# A helical minibinder against a GST C-terminal domain

A histidine sat amid the largely hydrophobic side chains of this site, a polar ring flanked by methionines, an isoleucine and a phenylalanine. It belonged to the target, a GST C-terminal domain-containing protein from Pseudomonadota, and the binder was an 80-residue helical miniprotein. All the structures and outcomes described here were computed, and none was measured in an assay.

Target sequence: MVIPPINTIIVQTILLPPERQDETVLGQAQRLLAKSLAPVNEALEGKDYLIGDFSAADIMLGHSCFMSNRLGCVAEEMTNLKGYVQRITERPAFKTAIEMQ

Starting binder: SYMKKFLKIVEKMDDKSEDAALLIIGLFDFVLKMGKSKSKKGKKEALKMYKELSEKLEEVENGKISSKKAALKVLKKFAN

Computed backbone of the complex, before any changes:
């Protein structure tokens, strides 16, 4: 599962210099991300990971949700999503990547 | 040196481990920290890494490359 608007937001807010940023592009991506996150939050209801156990299906979704949460794009009421991100970040492999920085 | 240490860890991982993909996700966090630099050079390097990471992660999702192989390619490219 892919949430493409998060990549646009990262590029527009962090990776491009201010003179190359486009507020219209950013605003469109923010609106699309908000619309995309609600169904993802519902799909995670009662599940630790997208299809139950951790699998390849959580690679792109985990990336998108982690980045969305880090940038403050996950609404407070999206508790399934917030729990999902916490479970991803608590896995030993993820901790290894972060702790070596 | 971070990339070289990370490369050594990934080289020891199981070829079929999905945990290598979590390491790739963690690398995005490193790229974001680099991109928060106000220098244009720092942001340009971070953007280059972000594009490469995103391309390899998409290849993993599409089944074109294993998570381990994707991580190795990115780390080898940026370890120097």
């Amino acid at each position: 599962m892919v949430i493409p608007p998060i990549n646009t937001i990262i590029v527009q807010t962090i990776l491009l210099p201010p003179e190359r940023q486009d507020e219209t592009v950013l605003g469109q991506a923010q609106r699309l991300l908000a619309k995309s996150l609600a169904p993802v939050n519902e799909a995670l209801e009662g599940k630790d990971y997208l299809i139950g156990d951790f699998s390849a299906a959580d690679i792109m979704l985990g990336h998108s949700c982690f980045m969305s949460n880090r940038l403050g794009c996950v609404a407070e009421e999206m508790t399934n999503l917030k729990g999902y991100v916490q479970r991803i970040t608590e896995r030993p492999a993820f901790k290894t990547a972060i702790e070596m920085q | 040196s971070y990339m070289k240490k990370f490369l050594k860890i990934v080289e020891k991982m199981d070829d079929k481990s999905e945990d290598a993909a979590l390491l790739i996700i963690g690398l995005f966090d490193f790229v974001l920290k680099m991109g928060k630099s106000k220098s244009k050079k720092g942001k340009k390097e971070a953007l280059k890494m972000y594009k490469e990471l995103s391309e390899k992660l998409e290849e993993v999702e599409n089944g074109k490359i294993s998570s381990k192989k994707a991580a190795l390619k990115v780390l080898k490219k940026f370890a120097n």

The binder's second helix ran past that histidine, target His63, and on toward target Arg70. Its first helix lay against the target's last residues, Met100 and Gln101, while its third reached target Asn7, Leu15 and Met60. Each variant was made from the best design so far, called the reference, and compared with it.

## The central helix and its flanks

The first variant changed binder Phe28 to Tyr and Tyr50 to Phe. Phe28 had rested against target His63 and Met67, while Tyr50 had hydrogen-bonded to target Asn7 and touched Ile10 and Leu15. In predicted binding, the advantage went to the reference. Both new rings kept their neighbors, but Phe50 could not make the hydrogen bond. That loss may have mattered, as may the added hydroxyl at position 28; the pair could not be separated.

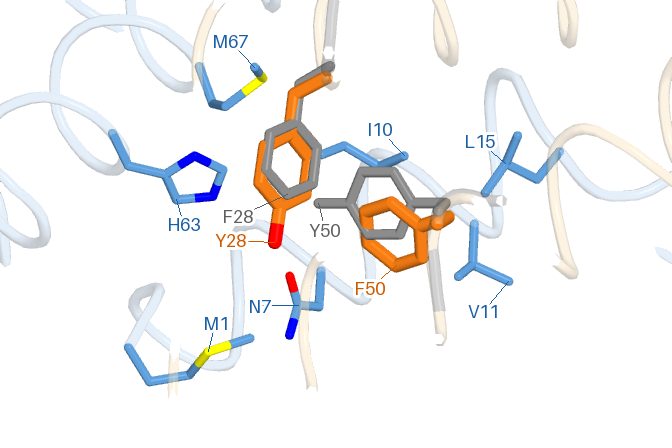
Binder Tyr50 to Phe and Phe28 to Tyr near target Asn7, Leu15, His63 and Met67, with old side chains gray, new ones orange and target residues blue. The close-ups each come from a single predicted structure, whose polar contacts are dashed; the text goes by what most predictions agree on, which may be fewer bonds.

Next came Ile9 to Val with Ala46 to Arg. Binder Ile9 had leaned on target Met100, and Ala46 had only grazed target Leu15. With these mutations, affinity was expected to decrease. The variant could not be placed reliably on the target, so there were no contacts to explain the result.

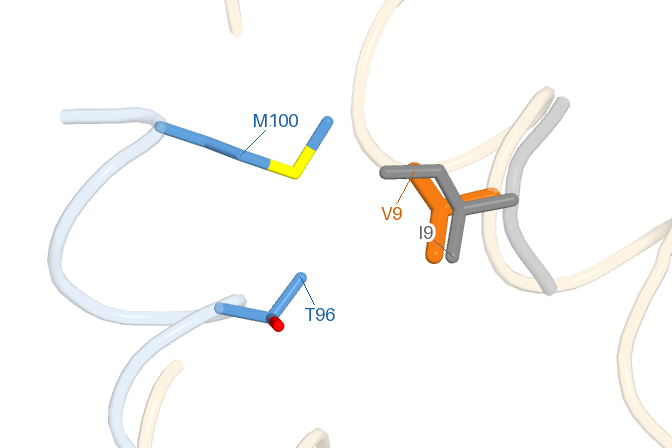
Binder Ile9 to Val, with target Thr96 and Met100.

Tyr2 to Trp was combined with Phe30 to Tyr. Both binder rings had touched target Gln101, and Tyr2 had also met Met100. This was probably a better binder, and it became the reference. The new rings had the same partners, although binder Leu47 slipped away from target Leu15. A broader indole may have covered the methionine more fully, or a phenol may have suited the polar end of the target chain, but neither mutation was tested alone.

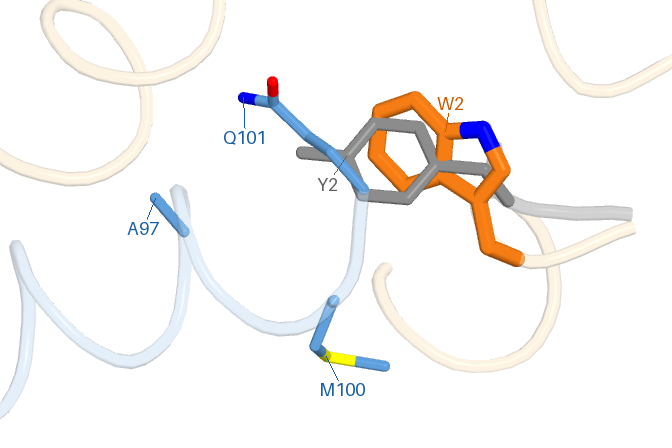
Binder Tyr2 to Trp, with target Ala97, Met100 and Gln101.

The following variant carried Ile25 to Leu and Leu27 to Val. Binder Ile25 had nestled among target His63, Phe66 and Phe94, whereas Leu27 had only brushed Gln101. When the pair was modeled, the complex was destabilized. Leu25 no longer reached Phe66, and Val27 made no lasting contact. Despite some gains elsewhere, binder Phe28 lost target Met67, Asp29 lost target Phe66 and Trp2 lost target Met100. The altered branching at position 25 may have unsettled the helix, though Val27 could have contributed.

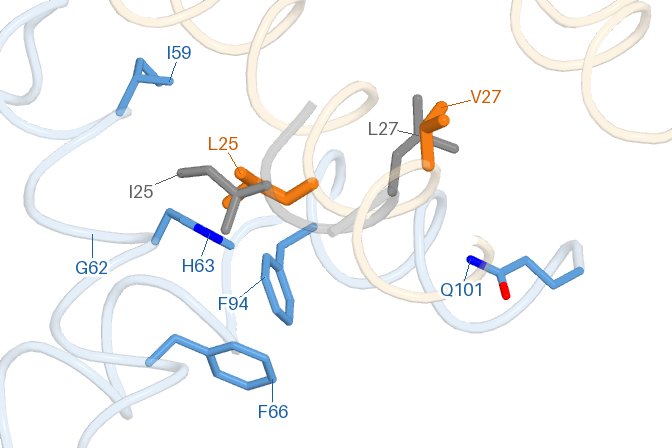
Binder Ile25 to Leu and Leu27 to Val, with target His63, Phe66, Phe94 and Gln101.

## From target Leu15 to Arg70

Leu47 to Ala was made alone, at a binder position that by then scarcely met target Leu15. It brought a predicted gain in affinity and was carried forward. The alanine settled against Leu15, so the smaller side chain made the firmer contact. Removing bulk presumably let the third helix approach the target more comfortably.

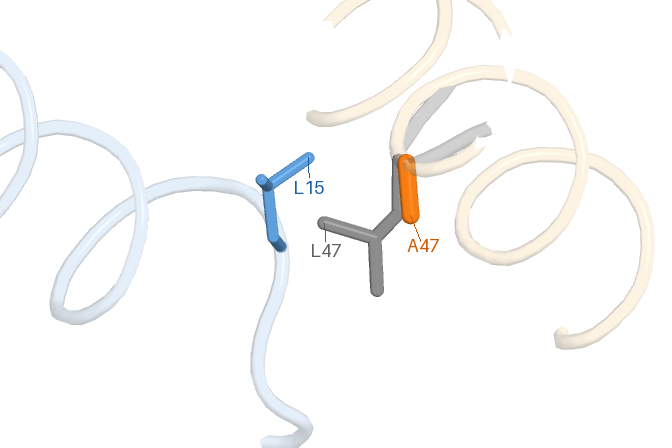
Binder Leu47 to Ala, beside target Leu15.

Phe28 to Tyr then returned, this time with Tyr50 to His. As before, binder Phe28 had lain against target His63 and Met67, and Tyr50 had bonded to target Asn7 beside Ile10 and Leu15. The computed comparison favored the reference. His50 kept the hydrogen bond and both hydrophobic neighbors, though it fitted less closely against Asn7, and Tyr28 kept its partners. Preserving that bond was therefore not enough. Tyr28, shared with the first variant, was a reasonable suspect, but each replacement at position 50 might have had its own cost.

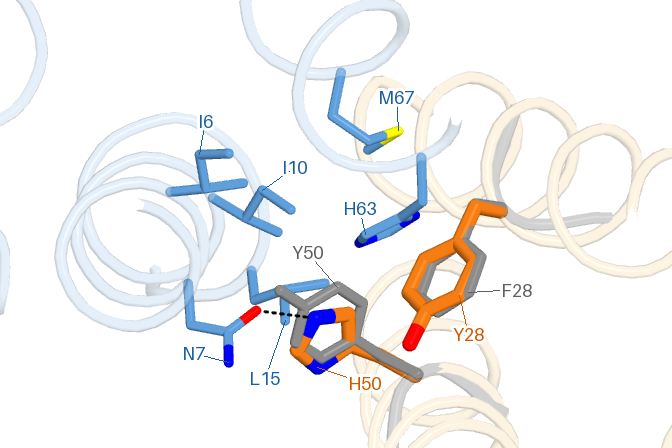
Binder Tyr50 to His and Phe28 to Tyr, with target Asn7, Ile10, Leu15, His63 and Met67.

Another variant joined Trp2 to Phe with Leu23 to Gln. Binder Trp2 had covered target Met100 and Gln101, and Leu23 had lain over target Ala93 and Ala97. Affinity was predicted to fall sharply. Phe2 retained the same partners, while Gln23 traded its hydrophobic contacts for a hydrogen bond to the backbone of Ala93, and binder Glu18 left target Ala56. An amide was probably a poor cover for two alanines, although the smaller ring at position 2 may also have hurt.

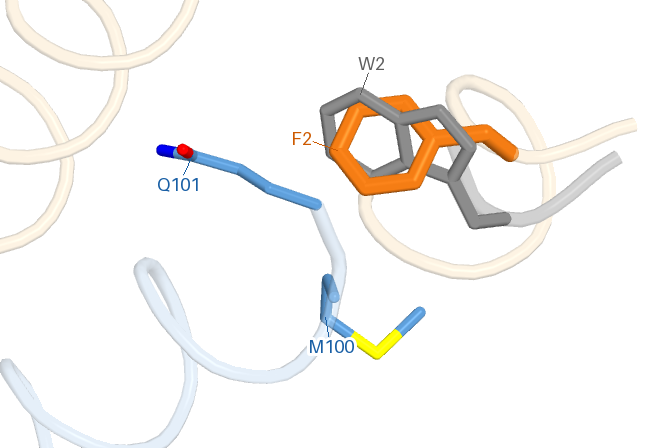
Binder Trp2 to Phe, with target Met100 and Gln101.

Phe28 to Leu was then paired with Asp29 to Gln. Binder Phe28 had spanned target His63 and Met67; Asp29 had formed a salt bridge with target Arg70 and touched Phe66 and Ile98. The result was probably a far worse binder. Leu28 hardly reached His63, and Gln29 kept its neighbors but offered Arg70 only a neutral hydrogen bond. Binder Ile25 also lost target Phe66, and Lys33 lost its bond to target Gln101. Giving up a ring and a charge pair together plausibly loosened the middle of the interface.

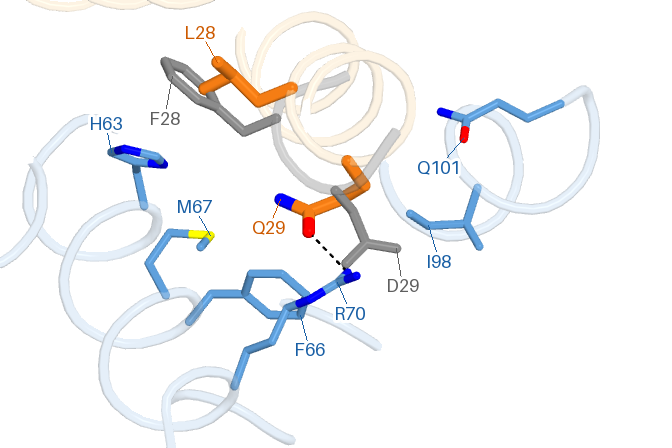
Binder Asp29 to Gln and Phe28 to Leu, with target His63, Phe66, Met67 and Arg70.

## Along the third helix and across the center

Lys51 to Phe altered a binder residue that had no consistent contact with the target. Predicted binding was essentially unaffected, and the reference stayed. The ring did reach target Leu15, and binder Leu57 picked up target Ile59. A new hydrophobic contact at this edge apparently added little.

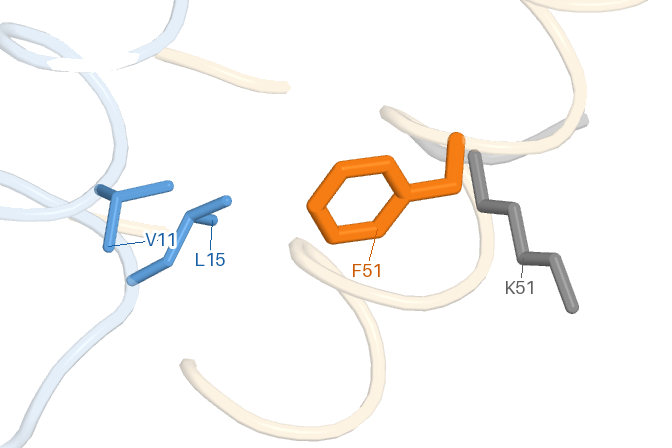
Binder Lys51 to Phe, with target Val11 and Leu15.

Ala46 to Leu enlarged a binder side chain that had just skimmed target Leu15. The prediction was for about equal affinity, so the alanine was retained. Leucine made the same glancing contact, suggesting that this position was poorly placed to bury extra surface. A salt bridge appeared between binder Lys40 and target Glu19 without evident benefit.

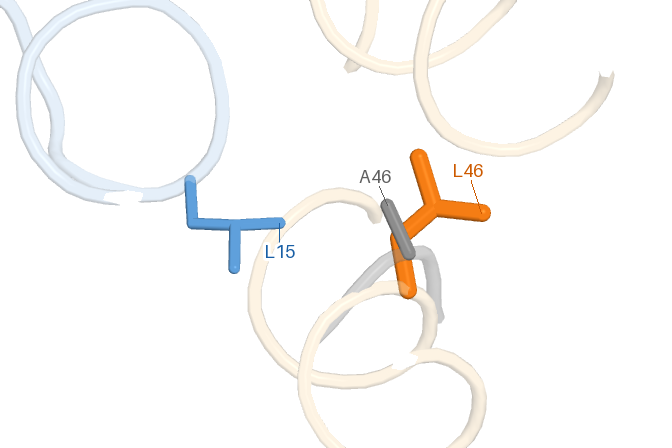
Binder Ala46 to Leu, beside target Leu15.

Phe6 to Met came together with Leu32 to Ile. Binder Phe6 had rested on target Ala97 and Met100, and Leu32 on target Met67 and Arg70. In predicted binding, the variant had the advantage, and it became the reference. Met6 kept the same partners, and Ile32 added target Ile10, while binder Glu18 lost target Ser55. Isoleucine may have fitted the space between Ile10 and Met67 better, or the flexible methionine may have eased the fit of the first helix; the credit could not be divided.

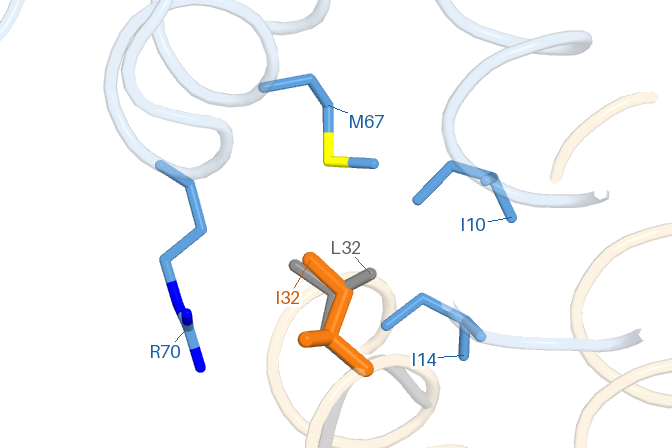
Binder Leu32 to Ile, with target Ile10, Ile14, Met67 and Arg70.

Asp19 to Ala was tried with Phe28 to Leu. Binder Asp19 had formed a salt bridge with target Arg91 beside Ala93, and Phe28 had still been against target His63 and Met67. A large decrease in affinity was predicted, and no trustworthy arrangement of the complex emerged. Leu28 had now twice accompanied a steep decline, but each time an arginine-binding aspartate had also been removed, so the cause remained open.

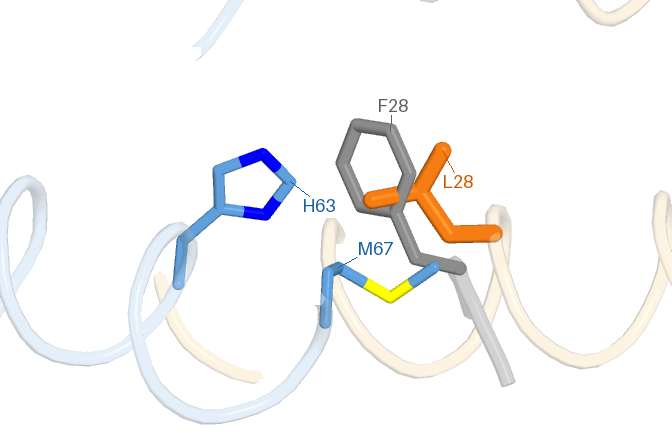
Binder Phe28 to Leu, with target His63 and Met67.

## The target's loop and the surface around His63

Ala21 to Leu and Lys43 to Phe were introduced together. Binder Ala21 had touched target Ile59, while Lys43 had hydrogen-bonded to the backbone of target Ile14 and lain along Leu16 and Pro17. This was probably a much weaker binder. Yet both side chains gained neighbors: Leu21 added target Phe54, and Phe43 spread from target Ile14 to Pro18. The backbone hydrogen bond was gone, however, as was the contact of binder Ala47 with target Leu15. Either the extra bulk or the missing donor could have outweighed the added surface.

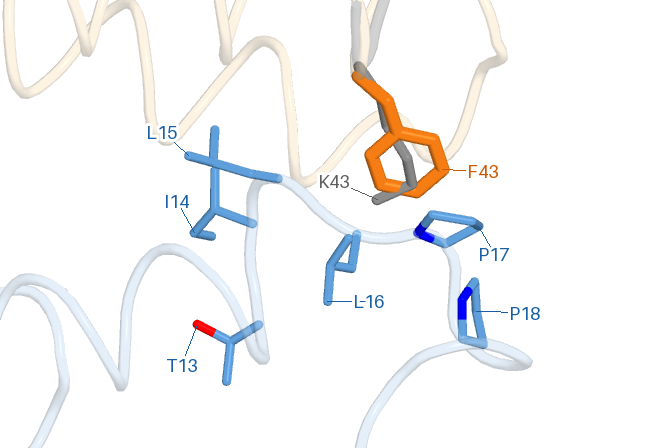
Binder Lys43 to Phe, with the target segment from Thr13 to Pro18.

Gly26 to Ala added a methyl group where the binder's backbone had hydrogen-bonded to target Gln101. The modeled complex was destabilized. The methyl met target Phe94, but the hydrogen bond disappeared, and binder Leu22, Leu23 and Tyr30 lost target Ala93, Ala97 and Gln101, respectively. A new bond from binder Trp2 to the backbone of target Ala97 did not compensate. Alanine usually favors a helix, but here it seemed to wedge apart surfaces that glycine had allowed to meet.

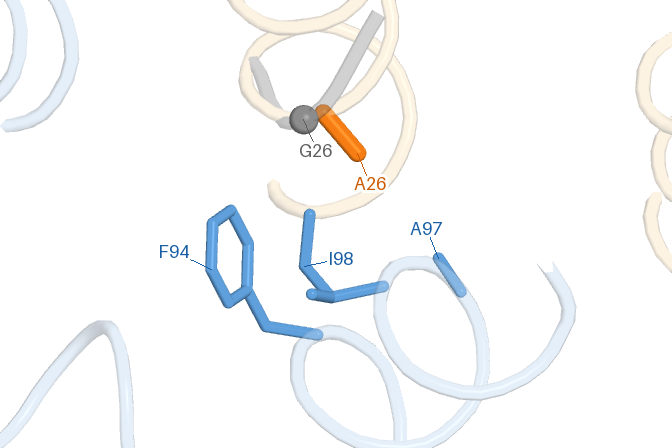
Binder Gly26 to Ala, with target Phe94, Ala97 and Ile98.

Phe28 to Asp, with no accompanying mutation, replaced the binder ring that had covered target His63 and Met67. It gave a large predicted loss of affinity. The aspartate hydrogen-bonded to His63 and touched Phe66 and Met67, while binder Ile32 lost target Ile10 and Tyr50 shifted from target Leu15 toward Met67. Burying a carboxylate among these side chains probably cost more than the bond repaid. Together with the tyrosine and leucine variants, this suggested a preference for a plain aromatic ring.

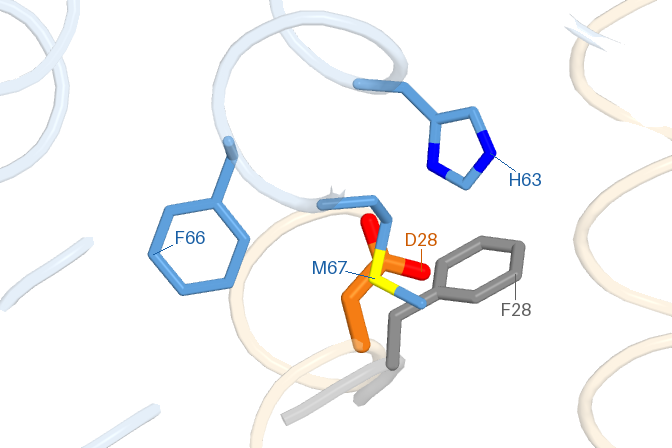
Binder Phe28 to Asp, with target His63, Phe66 and Met67.

Glu61 to Leu changed a binder residue that had lain against target Met60. Predicted binding came out roughly tied, and the reference was kept. Leucine reached target Ile59 as well as Met60; elsewhere, binder Ile25 gained target Gly62 and Lys43 lost target Pro17. This rim position seemed to tolerate either a charged or a hydrophobic side chain.

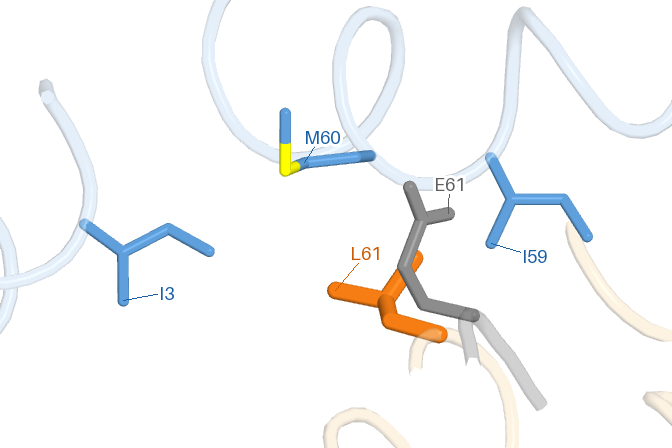
Binder Glu61 to Leu, with target Ile3, Ile59 and Met60.

## What the target wanted from a binder

The best design overall carried Tyr2 to Trp, Phe6 to Met, Phe30 to Tyr, Leu32 to Ile and Leu47 to Ala. It was predicted to bind far better than the starting design, with a confidently modeled interface.

Final binder: SWMKKMLKIVEKMDDKSEDAALLIIGLFDYVIKMGKSKSKKGKKEAAKMYKELSEKLEEVENGKISSKKAALKVLKKFAN

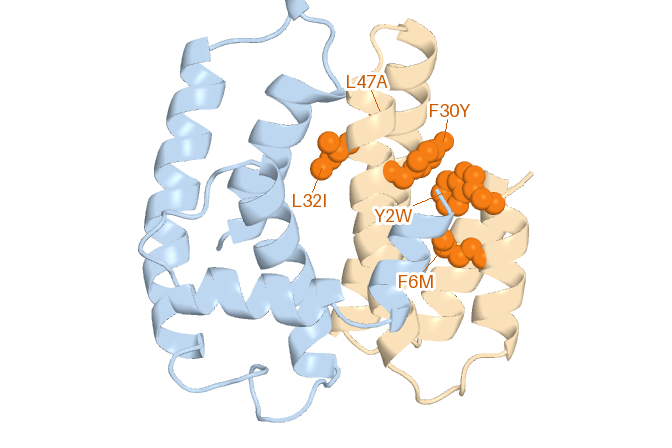
The final complex, with the target pale blue, the binder pale orange and the side chains that differ from the start as orange spheres.

The predictions favored a mostly hydrophobic second helix, with binder Phe28 against target His63 and Met67, Ile25 against target Phe66 and Phe94, Leu23 over target Ala97, and Ile32 reaching target Ile10. They favored small residues where the chains came close, namely binder Gly26 and Ala47. Around target Met100 and Gln101, the preferred design used Trp2, Met6, Ile9 and Tyr30.

Polar contacts framed that core: binder Asp19 and Asp29 paired with target Arg91 and Arg70, Lys43 bonded to the backbone of target Ile14, and Tyr50 bonded to target Asn7. Variants that replaced them were all predicted to bind less well, though always with a second mutation present.

The clearest things to avoid, according to the predictions, were a carboxylate at binder position 28 and even a methyl at position 26. More tentatively, they argued against a polar residue at position 23 and bulky hydrophobic ones at 21 and 43 together. Added hydrophobic surface at positions 46, 51 and 61 brought no predicted benefit: a close fit counted for more than extra contact.